Researcher: An arginine sits on a strand of this site, on a surface it shares with several tryptophans. The target is a YdhG-like domain-containing protein from Cellulomonas, with this sequence: MSIDEYVAALPADQAAVATALRSRIDAGLPDAEGRMWHGHPVWLRGDDPVAGFKAFPRWVTLLLWHGSEVTEATDALTASADGTRWSLKITAPDEVDESALDGWLTQLAR

The starting design is a helical minibinder of 66 residues: MLTDKEAQAEVNKLAAKYWKRVKAGEITYEEGLALAIAEARAKGYDSIVDEEIKFIFFLTKRDSQR

This is the structural model for those sequences.
């Protein structure tokens, strides 16, 4: 299954969110390879996951594996208990803050 | 967005509590997941949280194997 096929199978709202996320991540992480990785889209540098997302029935979760490198992460994102992953739930396409996301991706791109 | 942040942190802590026991070999992955979901129910969390807990377990296991 490709990322295209994954997104095409989603309900309309989740598909719109996923499309927006994919577009920004592709542009913001040009050195990362986007692929299906363990059942959901992930952008990796070699074997190192950097960003991704997972669709749920009523939202899409954005995932950032190096969110501690993002200066405003604690304001906008929620850390995993061990701090290795940061997440944001997005319920509708108009909740995608592309300017903020671009800024986070710039910091992750180094 | 801001209203969900503290709720997400609580879900993360709940999942991590049982994952620590799984990692230590005290309970199986399936037992840890079942206990985490049972506690979420007992605390009155919406059942939609169950899929999040499953995903947190999956990601944490995957990341620990790298």
């Amino acid at each position: 299954m490709s990322i295209d096929e994954y997104v095409a199978a989603l309900p309309a709202d989740q598909a719109a969110v996923a499309t927006a996320l994919r577009s920004r991540i592709d542009a913001g992480l040009p050195d990362a390879e986007g692929r299906m990785w363990h059942g959901h889209p992930v952008w990796l540098r070699g074997d190192d996951p950097v960003a991704g997302f997972k669709a749920f029935p009523r939202w899409v979760t954005l995932l950032l594996w190096h969110g501690s490198e993002v200066t405003e992460a604690t304001d906008a994102l929620t850390a995993s208990a061990d701090g290795t992953r940061w997440s944001l739930k997005i319920t509708a396409p108009d909740e995608v803050d592309e300017s903020a996301l671009d800024g986070w991706l710039t910091q992750l791109a180094r | 967005m801001l209203t969900d942040k503290e709720a997400q942190a609580e879900v993360n802590k709940l999942a991590a509590k049982y994952w620590k026991r799984v990692k230590a070999g005290e309970i199986t992955y399936e037992e840890g997941l079942a206990l985490a979901i049972a506690e979420a129910r007992a605390k009155g969390y919406d059942s939609i949280v169950d899929e999040e807990i499953k995903f947190i377990f999956f990601l944490t296991k995957r990341d620990s194997q790298r």

How do the two meet?

Modeller: Every structure and outcome here is computed, with nothing measured. That arginine is the target's Arg85, which forms a salt bridge with binder Asp63 on helix 3. From the same helix, Phe55 and Leu59 supply hydrophobic packing, and Glu52 pairs with target Lys89. Helix 1 runs along the target loop that includes Leu77 to Ala79.

Researcher: What happens with A9G in helix 1 and E52K in helix 3?

Modeller: Predicted affinity falls sharply. Binder Ala9 only grazes target Thr78, whereas Glu52 lies against target Trp59 and pairs with Lys89. The candidate cannot be placed reliably, so its contacts are unknown. Lysine may repel Lys89 and glycine may loosen the helix, but the effects cannot be separated. The starting design remains the reference, on which candidates are built.

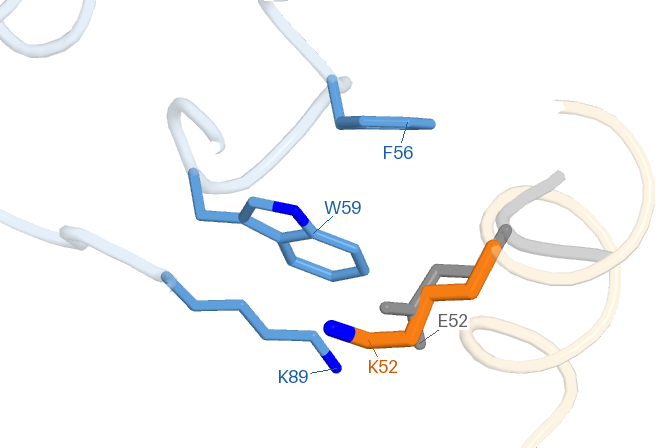
E52K is overlaid on the earlier pose, with the old side chain gray, the new one orange, and target Phe56, Trp59 and Lys89 blue. Each close-up shows one of several predicted models, with close polar atoms joined by dashes; the discussion ignores those that don't recur across predictions.

Researcher: And E52R with F58I, both in helix 3?

Modeller: Again predicted affinity falls a long way, and no dependable complex emerges. Arginine also reverses the charge facing target Lys89, while isoleucine removes the ring that rests on target His38. I suspect the charge reversal, although neither candidate tests it alone.

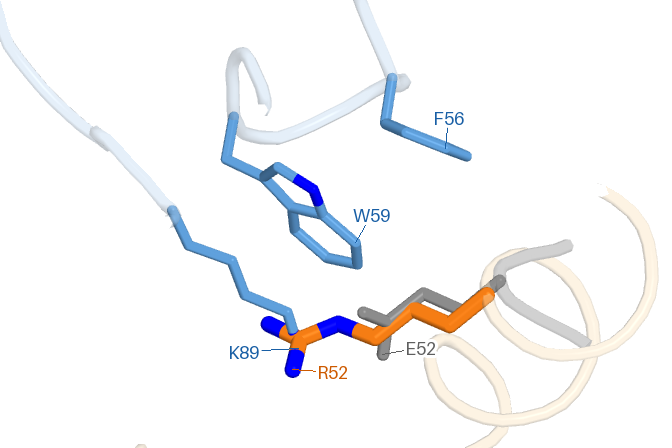
E52R is superimposed on the earlier pose beside target Phe56, Trp59 and Lys89.

Researcher: What about D46I in a loop, with L59F in helix 3?

Modeller: Predicted affinity holds about level. Binder position 46 has little contact either way. Binder Leu59 touches target Leu63 and Arg85; phenylalanine keeps Arg85 and reaches Trp37, His38, His40 and Trp65. However, binder Gln8 and Arg62 each lose a hydrogen bond, which may offset the broader packing. Neither mutation is kept.

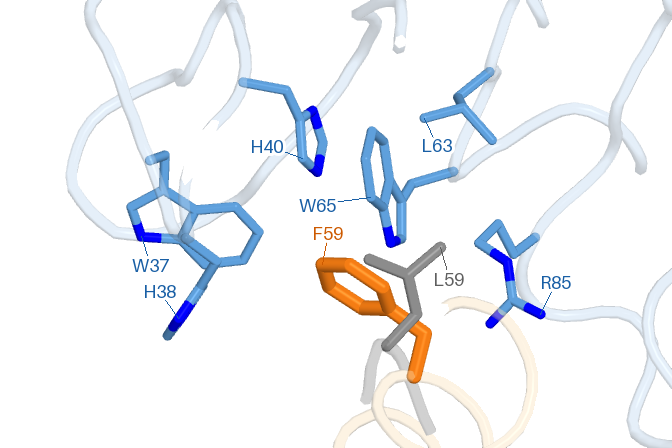
L59F is shown among target Trp37, His38, His40, Leu63, Trp65 and Arg85.

Researcher: Suppose L59F comes with I56V, on the same helix.

Modeller: Predicted affinity falls, and the binder's placement becomes uncertain. Binder Ile56 hardly reaches target Arg85, so its contacts explain little. The smaller valine might support the helix less well beside a bulky phenylalanine, but that is conjecture.

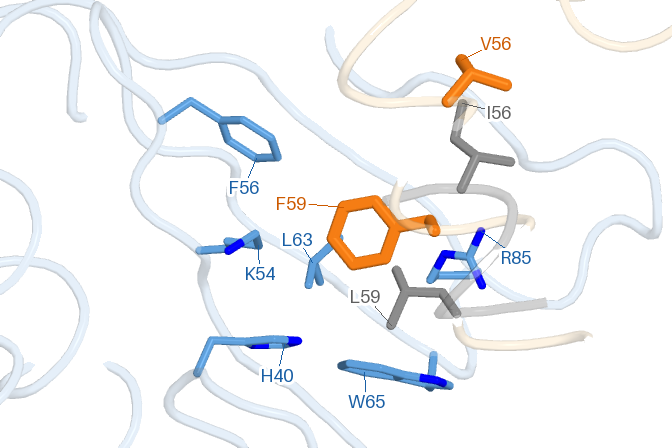
L59F and I56V appear with target His40, Lys54, Phe56, Leu63, Trp65 and Arg85.

Researcher: How do E51D and L59I fare in helix 3?

Modeller: There is little change in predicted affinity, so the reference stands. The shorter acid at binder position 51 still leans on target Phe56. Binder Ile59 stays against target Arg85 and trades Leu63 for Trp65, suggesting that this patch accepts more than one hydrophobic shape.

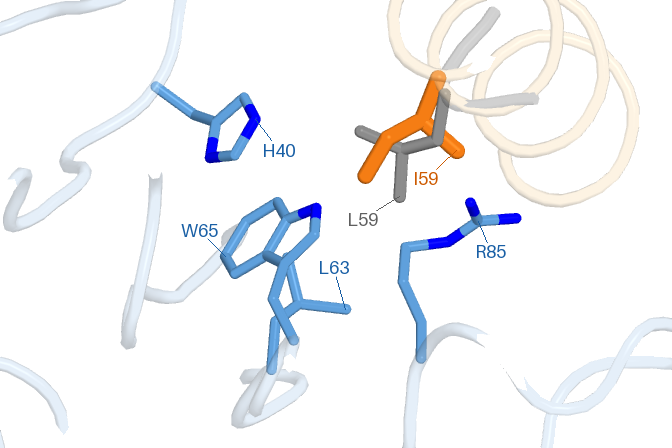
L59I is drawn with target His40, Leu63, Trp65 and Arg85.

Researcher: What comes of N12E in helix 1 with F55H in helix 3?

Modeller: Predicted affinity rises sharply. Binder Asn12 hydrogen bonds to the backbone of target Ala79; glutamate instead lies against Ser80 and forms a salt bridge with Arg85, which now meets an acid from each contacting helix. Binder His55 keeps the phenylalanine's packing against target His40, Lys54 and Phe56, and its polar ring adds a hydrogen bond to His40. Either mutation could account for the gain, and both enter the reference.

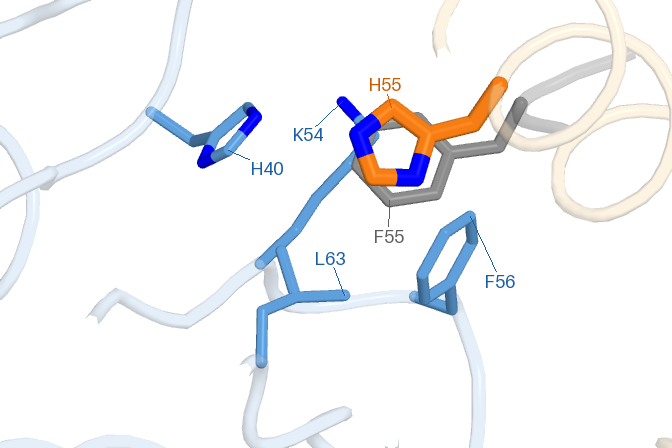
F55H is shown beside target His40, Lys54, Phe56 and Leu63.

Researcher: And R62W with D63E, near the end of helix 3?

Modeller: Predicted affinity rises. In the reference, binder Arg62 touches only target Trp37, while the broad tryptophan ring spans Trp37 and Pro49. Binder Glu63 retains the salt bridge to target Arg85 and, being longer than aspartate, also reaches Trp65 for packing and a hydrogen bond. It remains near the like charge of target Asp82. Both mutations carry forward, with their separate contributions unresolved.

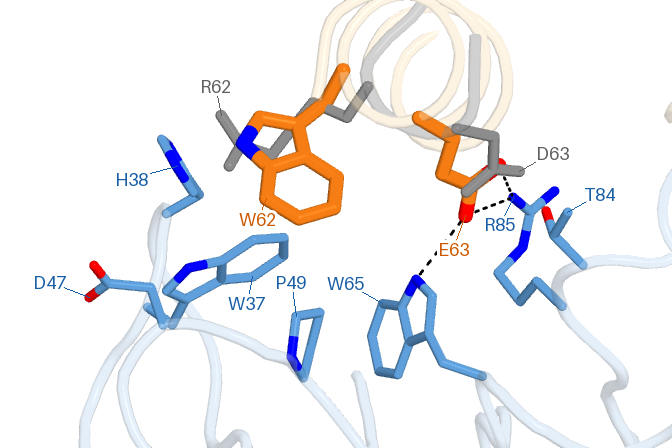
D63E and R62W appear with target Trp37, His38, Asp47, Pro49, Trp65, Thr84 and Arg85.

Researcher: What does R66F do at the binder's tail?

Modeller: It brings a large fall in predicted affinity. Binder Arg66 forms a salt bridge with target Asp48, which phenylalanine cannot do. The binder adopts another pose, with the ring against target Trp37 and a backbone hydrogen bond to Arg85. Those contacts apparently do not make up for the lost arrangement.

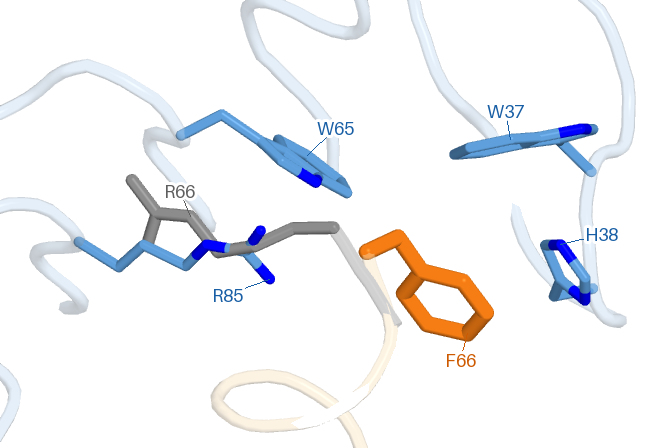
R66F is shown near target Trp37, His38, Trp65 and Arg85, with the old binder overlaid on the new pose.

Researcher: How about Q8Y in helix 1 and E52D in helix 3?

Modeller: With that pair, predicted affinity falls. Binder Gln8 hydrogen bonds to target Ser87; tyrosine rests against Thr78 and Ser87 without that bond. Binder Asp52 still touches target Phe56 and Trp59 but loses the salt bridge to Lys89, probably because it is too short. Either loss could matter.

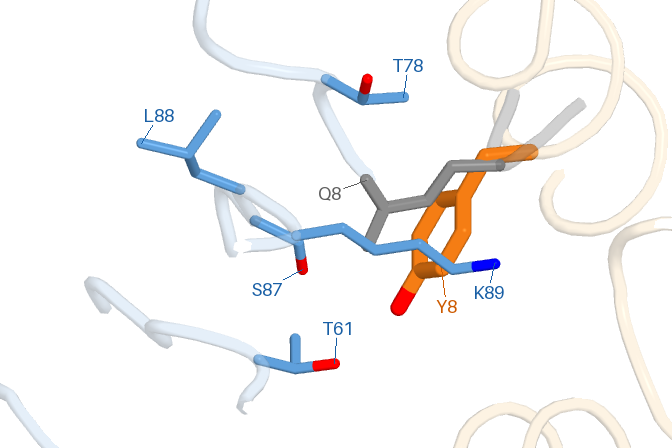
Q8Y is drawn beside target Thr61, Thr78, Ser87, Leu88 and Lys89.

Researcher: And I56T with E63I, within helix 3?

Modeller: Predicted affinity is essentially unchanged. Binder position 56 only brushes target Arg85 in either form. Binder Ile63 touches target Thr84, giving up the bonds to Trp65 and Arg85. Removing a negative charge near target Asp82 may compensate, particularly with binder Glu12 available to pair with Arg85. The reference keeps Ile56 and Glu63.

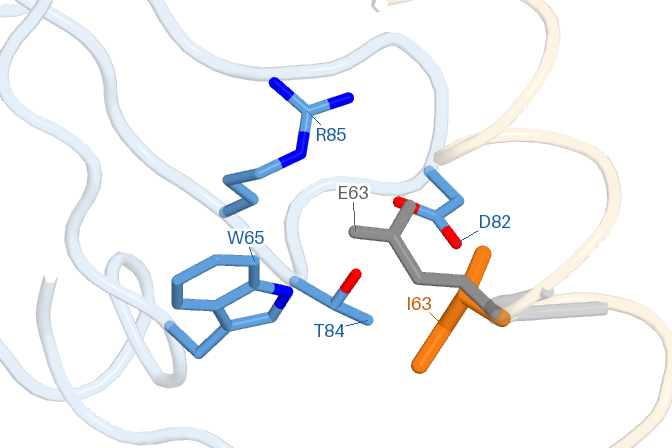
E63I appears among target Trp65, Asp82, Thr84 and Arg85.

Researcher: What about Q8K alone, in helix 1?

Modeller: Predicted affinity falls steeply. The glutamine bonds to target Ser87 and lies against Thr78 and Lys89, whereas lysine finds no lasting partner and the pose changes. A positive charge beside target Lys89 is plausibly unwelcome, on top of the lost hydrogen bond.

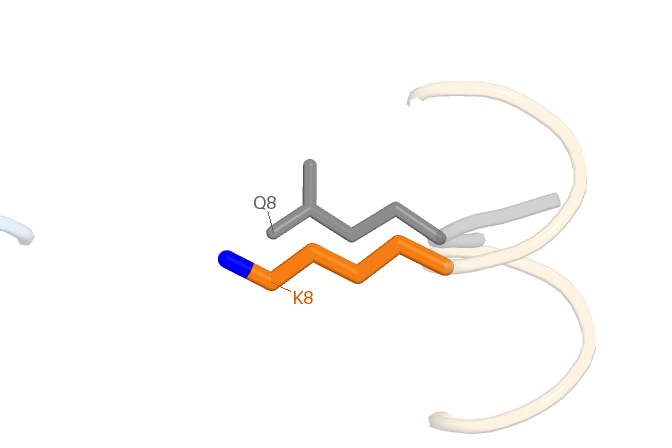
Q8K is shown with the old binder overlaid on the new pose and no target residue near enough to draw.

Researcher: What follows from R41K in helix 2?

Modeller: Predicted affinity rises, and this candidate becomes the reference. Neither side chain makes a persistent contact with the target, so there is no direct explanation. Elsewhere, binder Asp4 gains a salt bridge to target Lys89 and binder Lys5 settles against target Thr78, while binder Gln8 and Ile48 lose some packing. The effect may be an indirect adjustment of the helices.

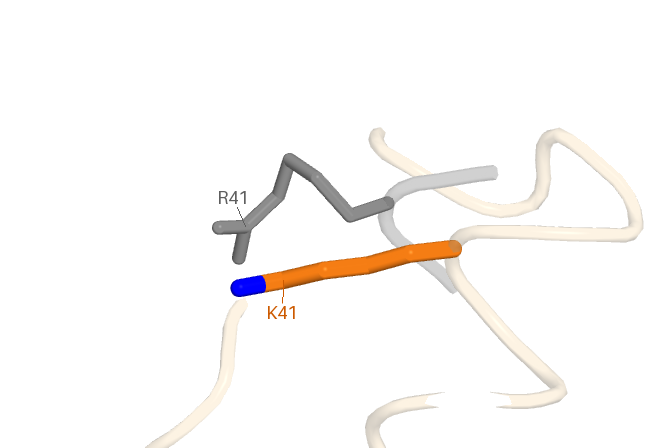
R41K is shown with no target residue within drawing distance.

Researcher: And R66P in the tail?

Modeller: Predicted affinity falls far below the reference. The salt bridge to target Asp48 disappears, and the binder sits differently, with proline just skimming target Arg85. Proline restricts the backbone, but the loss it shares with phenylalanine is the positive charge.

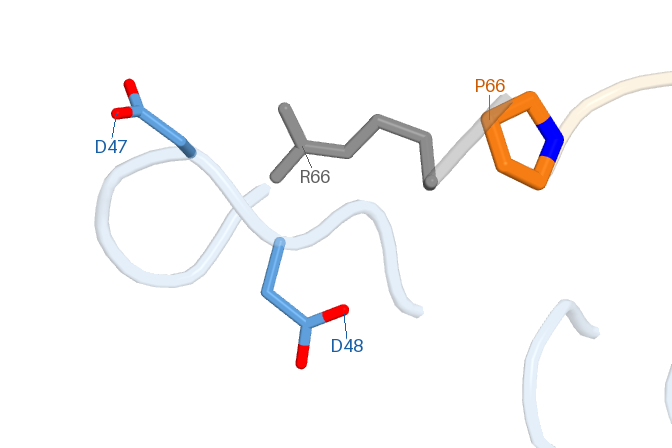
R66P is drawn with target Asp47 and Asp48.

Researcher: What does R66E do there?

Modeller: The fall in predicted affinity is again large, and no trustworthy pose results. Glutamate would present a negative charge to target Asp48, next to Asp47. Together, the aromatic, cyclic and acidic replacements suggest that binder Arg66 helps position the binder through its salt bridge.

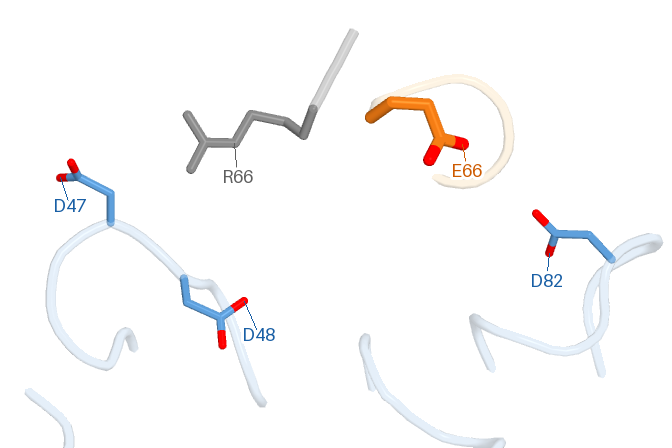
R66E appears with target Asp47, Asp48 and Asp82.

Researcher: How do K5R and E12R fare in helix 1?

Modeller: Predicted affinity falls heavily. Binder Lys5 lies along target Leu77 and Thr78, bonding to the Leu77 backbone, and binder Glu12 pairs with target Arg85. In the altered pose, neither new arginine holds a contact. Repulsion from Arg85 is a reasonable inference, though K5R may contribute.

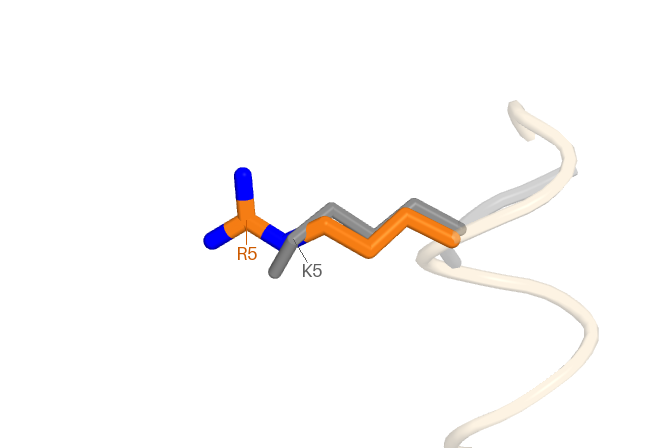
K5R is shown with the old binder superimposed on the new pose and no target residue close enough to include.

Researcher: What about E52P and E63L in helix 3?

Modeller: Predicted affinity falls greatly, leaving the binding geometry unresolved. The mutations remove acids that pair with target Lys89 and Arg85, and proline may also distort the helix. Since an earlier candidate tolerates isoleucine at binder position 63, E52P is the likelier cause, though it is not isolated.

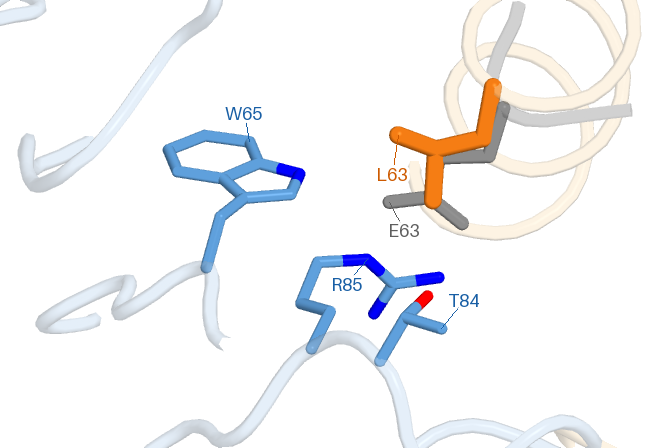
E63L is overlaid on the earlier pose beside target Trp65, Thr84 and Arg85.

Researcher: And W62Y, on the same helix?

Modeller: Predicted affinity stays about the same. Tyrosine covers target Trp37 and Pro49 as tryptophan does, and adds a hydrogen bond to the backbone of target Asp47 without evident benefit. Either ring seems to suit this surface, and the reference retains Trp62.

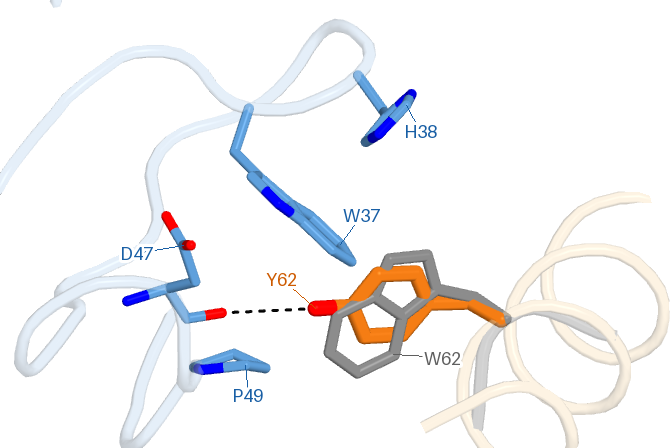
W62Y is shown beside target Trp37, His38, Asp47 and Pro49.

Researcher: Which design comes out best overall?

Modeller: The one carrying N12E, R41K, F55H, R62W and D63E. Its predicted affinity is far above that of the starting design, and its interface is modelled with confidence. Its sequence is: MLTDKEAQAEVEKLAAKYWKRVKAGEITYEEGLALAIAEAKAKGYDSIVDEEIKHIFFLTKWESQR

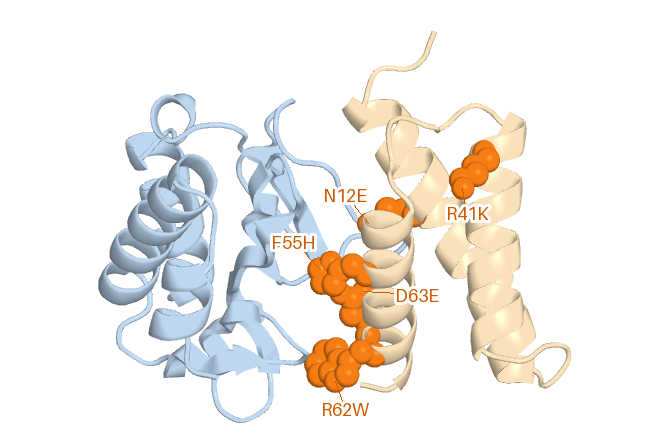
The whole final complex shows the target in pale blue, the binder in pale orange, and side chains that differ from the start as orange spheres.

Researcher: So what does this target want from a binder?

Modeller: The predictions favor complementary charges around a largely aromatic patch. Binder Glu52 and Asp4 meet target Lys89, binder Glu12 and Glu63 meet target Arg85, and binder Arg66 meets target Asp48. Arg66 has the clearest support from single mutations, while Glu63 appears replaceable. On helix 1, a neutral glutamine at position 8 suits target Ser87, and Lys5 holds the neighboring target loop.

Along helix 3, they favor a hydrogen-bonding ring such as histidine at position 55 facing target His40, though its gain is shared with Glu12. Binder position 59 takes a hydrophobic side chain near target Trp65, and binder position 62 an aromatic one over target Trp37 and Pro49. They disfavor replacing Arg66 or putting lysine at position 8. On the less direct evidence of paired mutations, they also argue against positive charges at binder positions 12 and 52, and against shortening Glu52 or exchanging it for proline.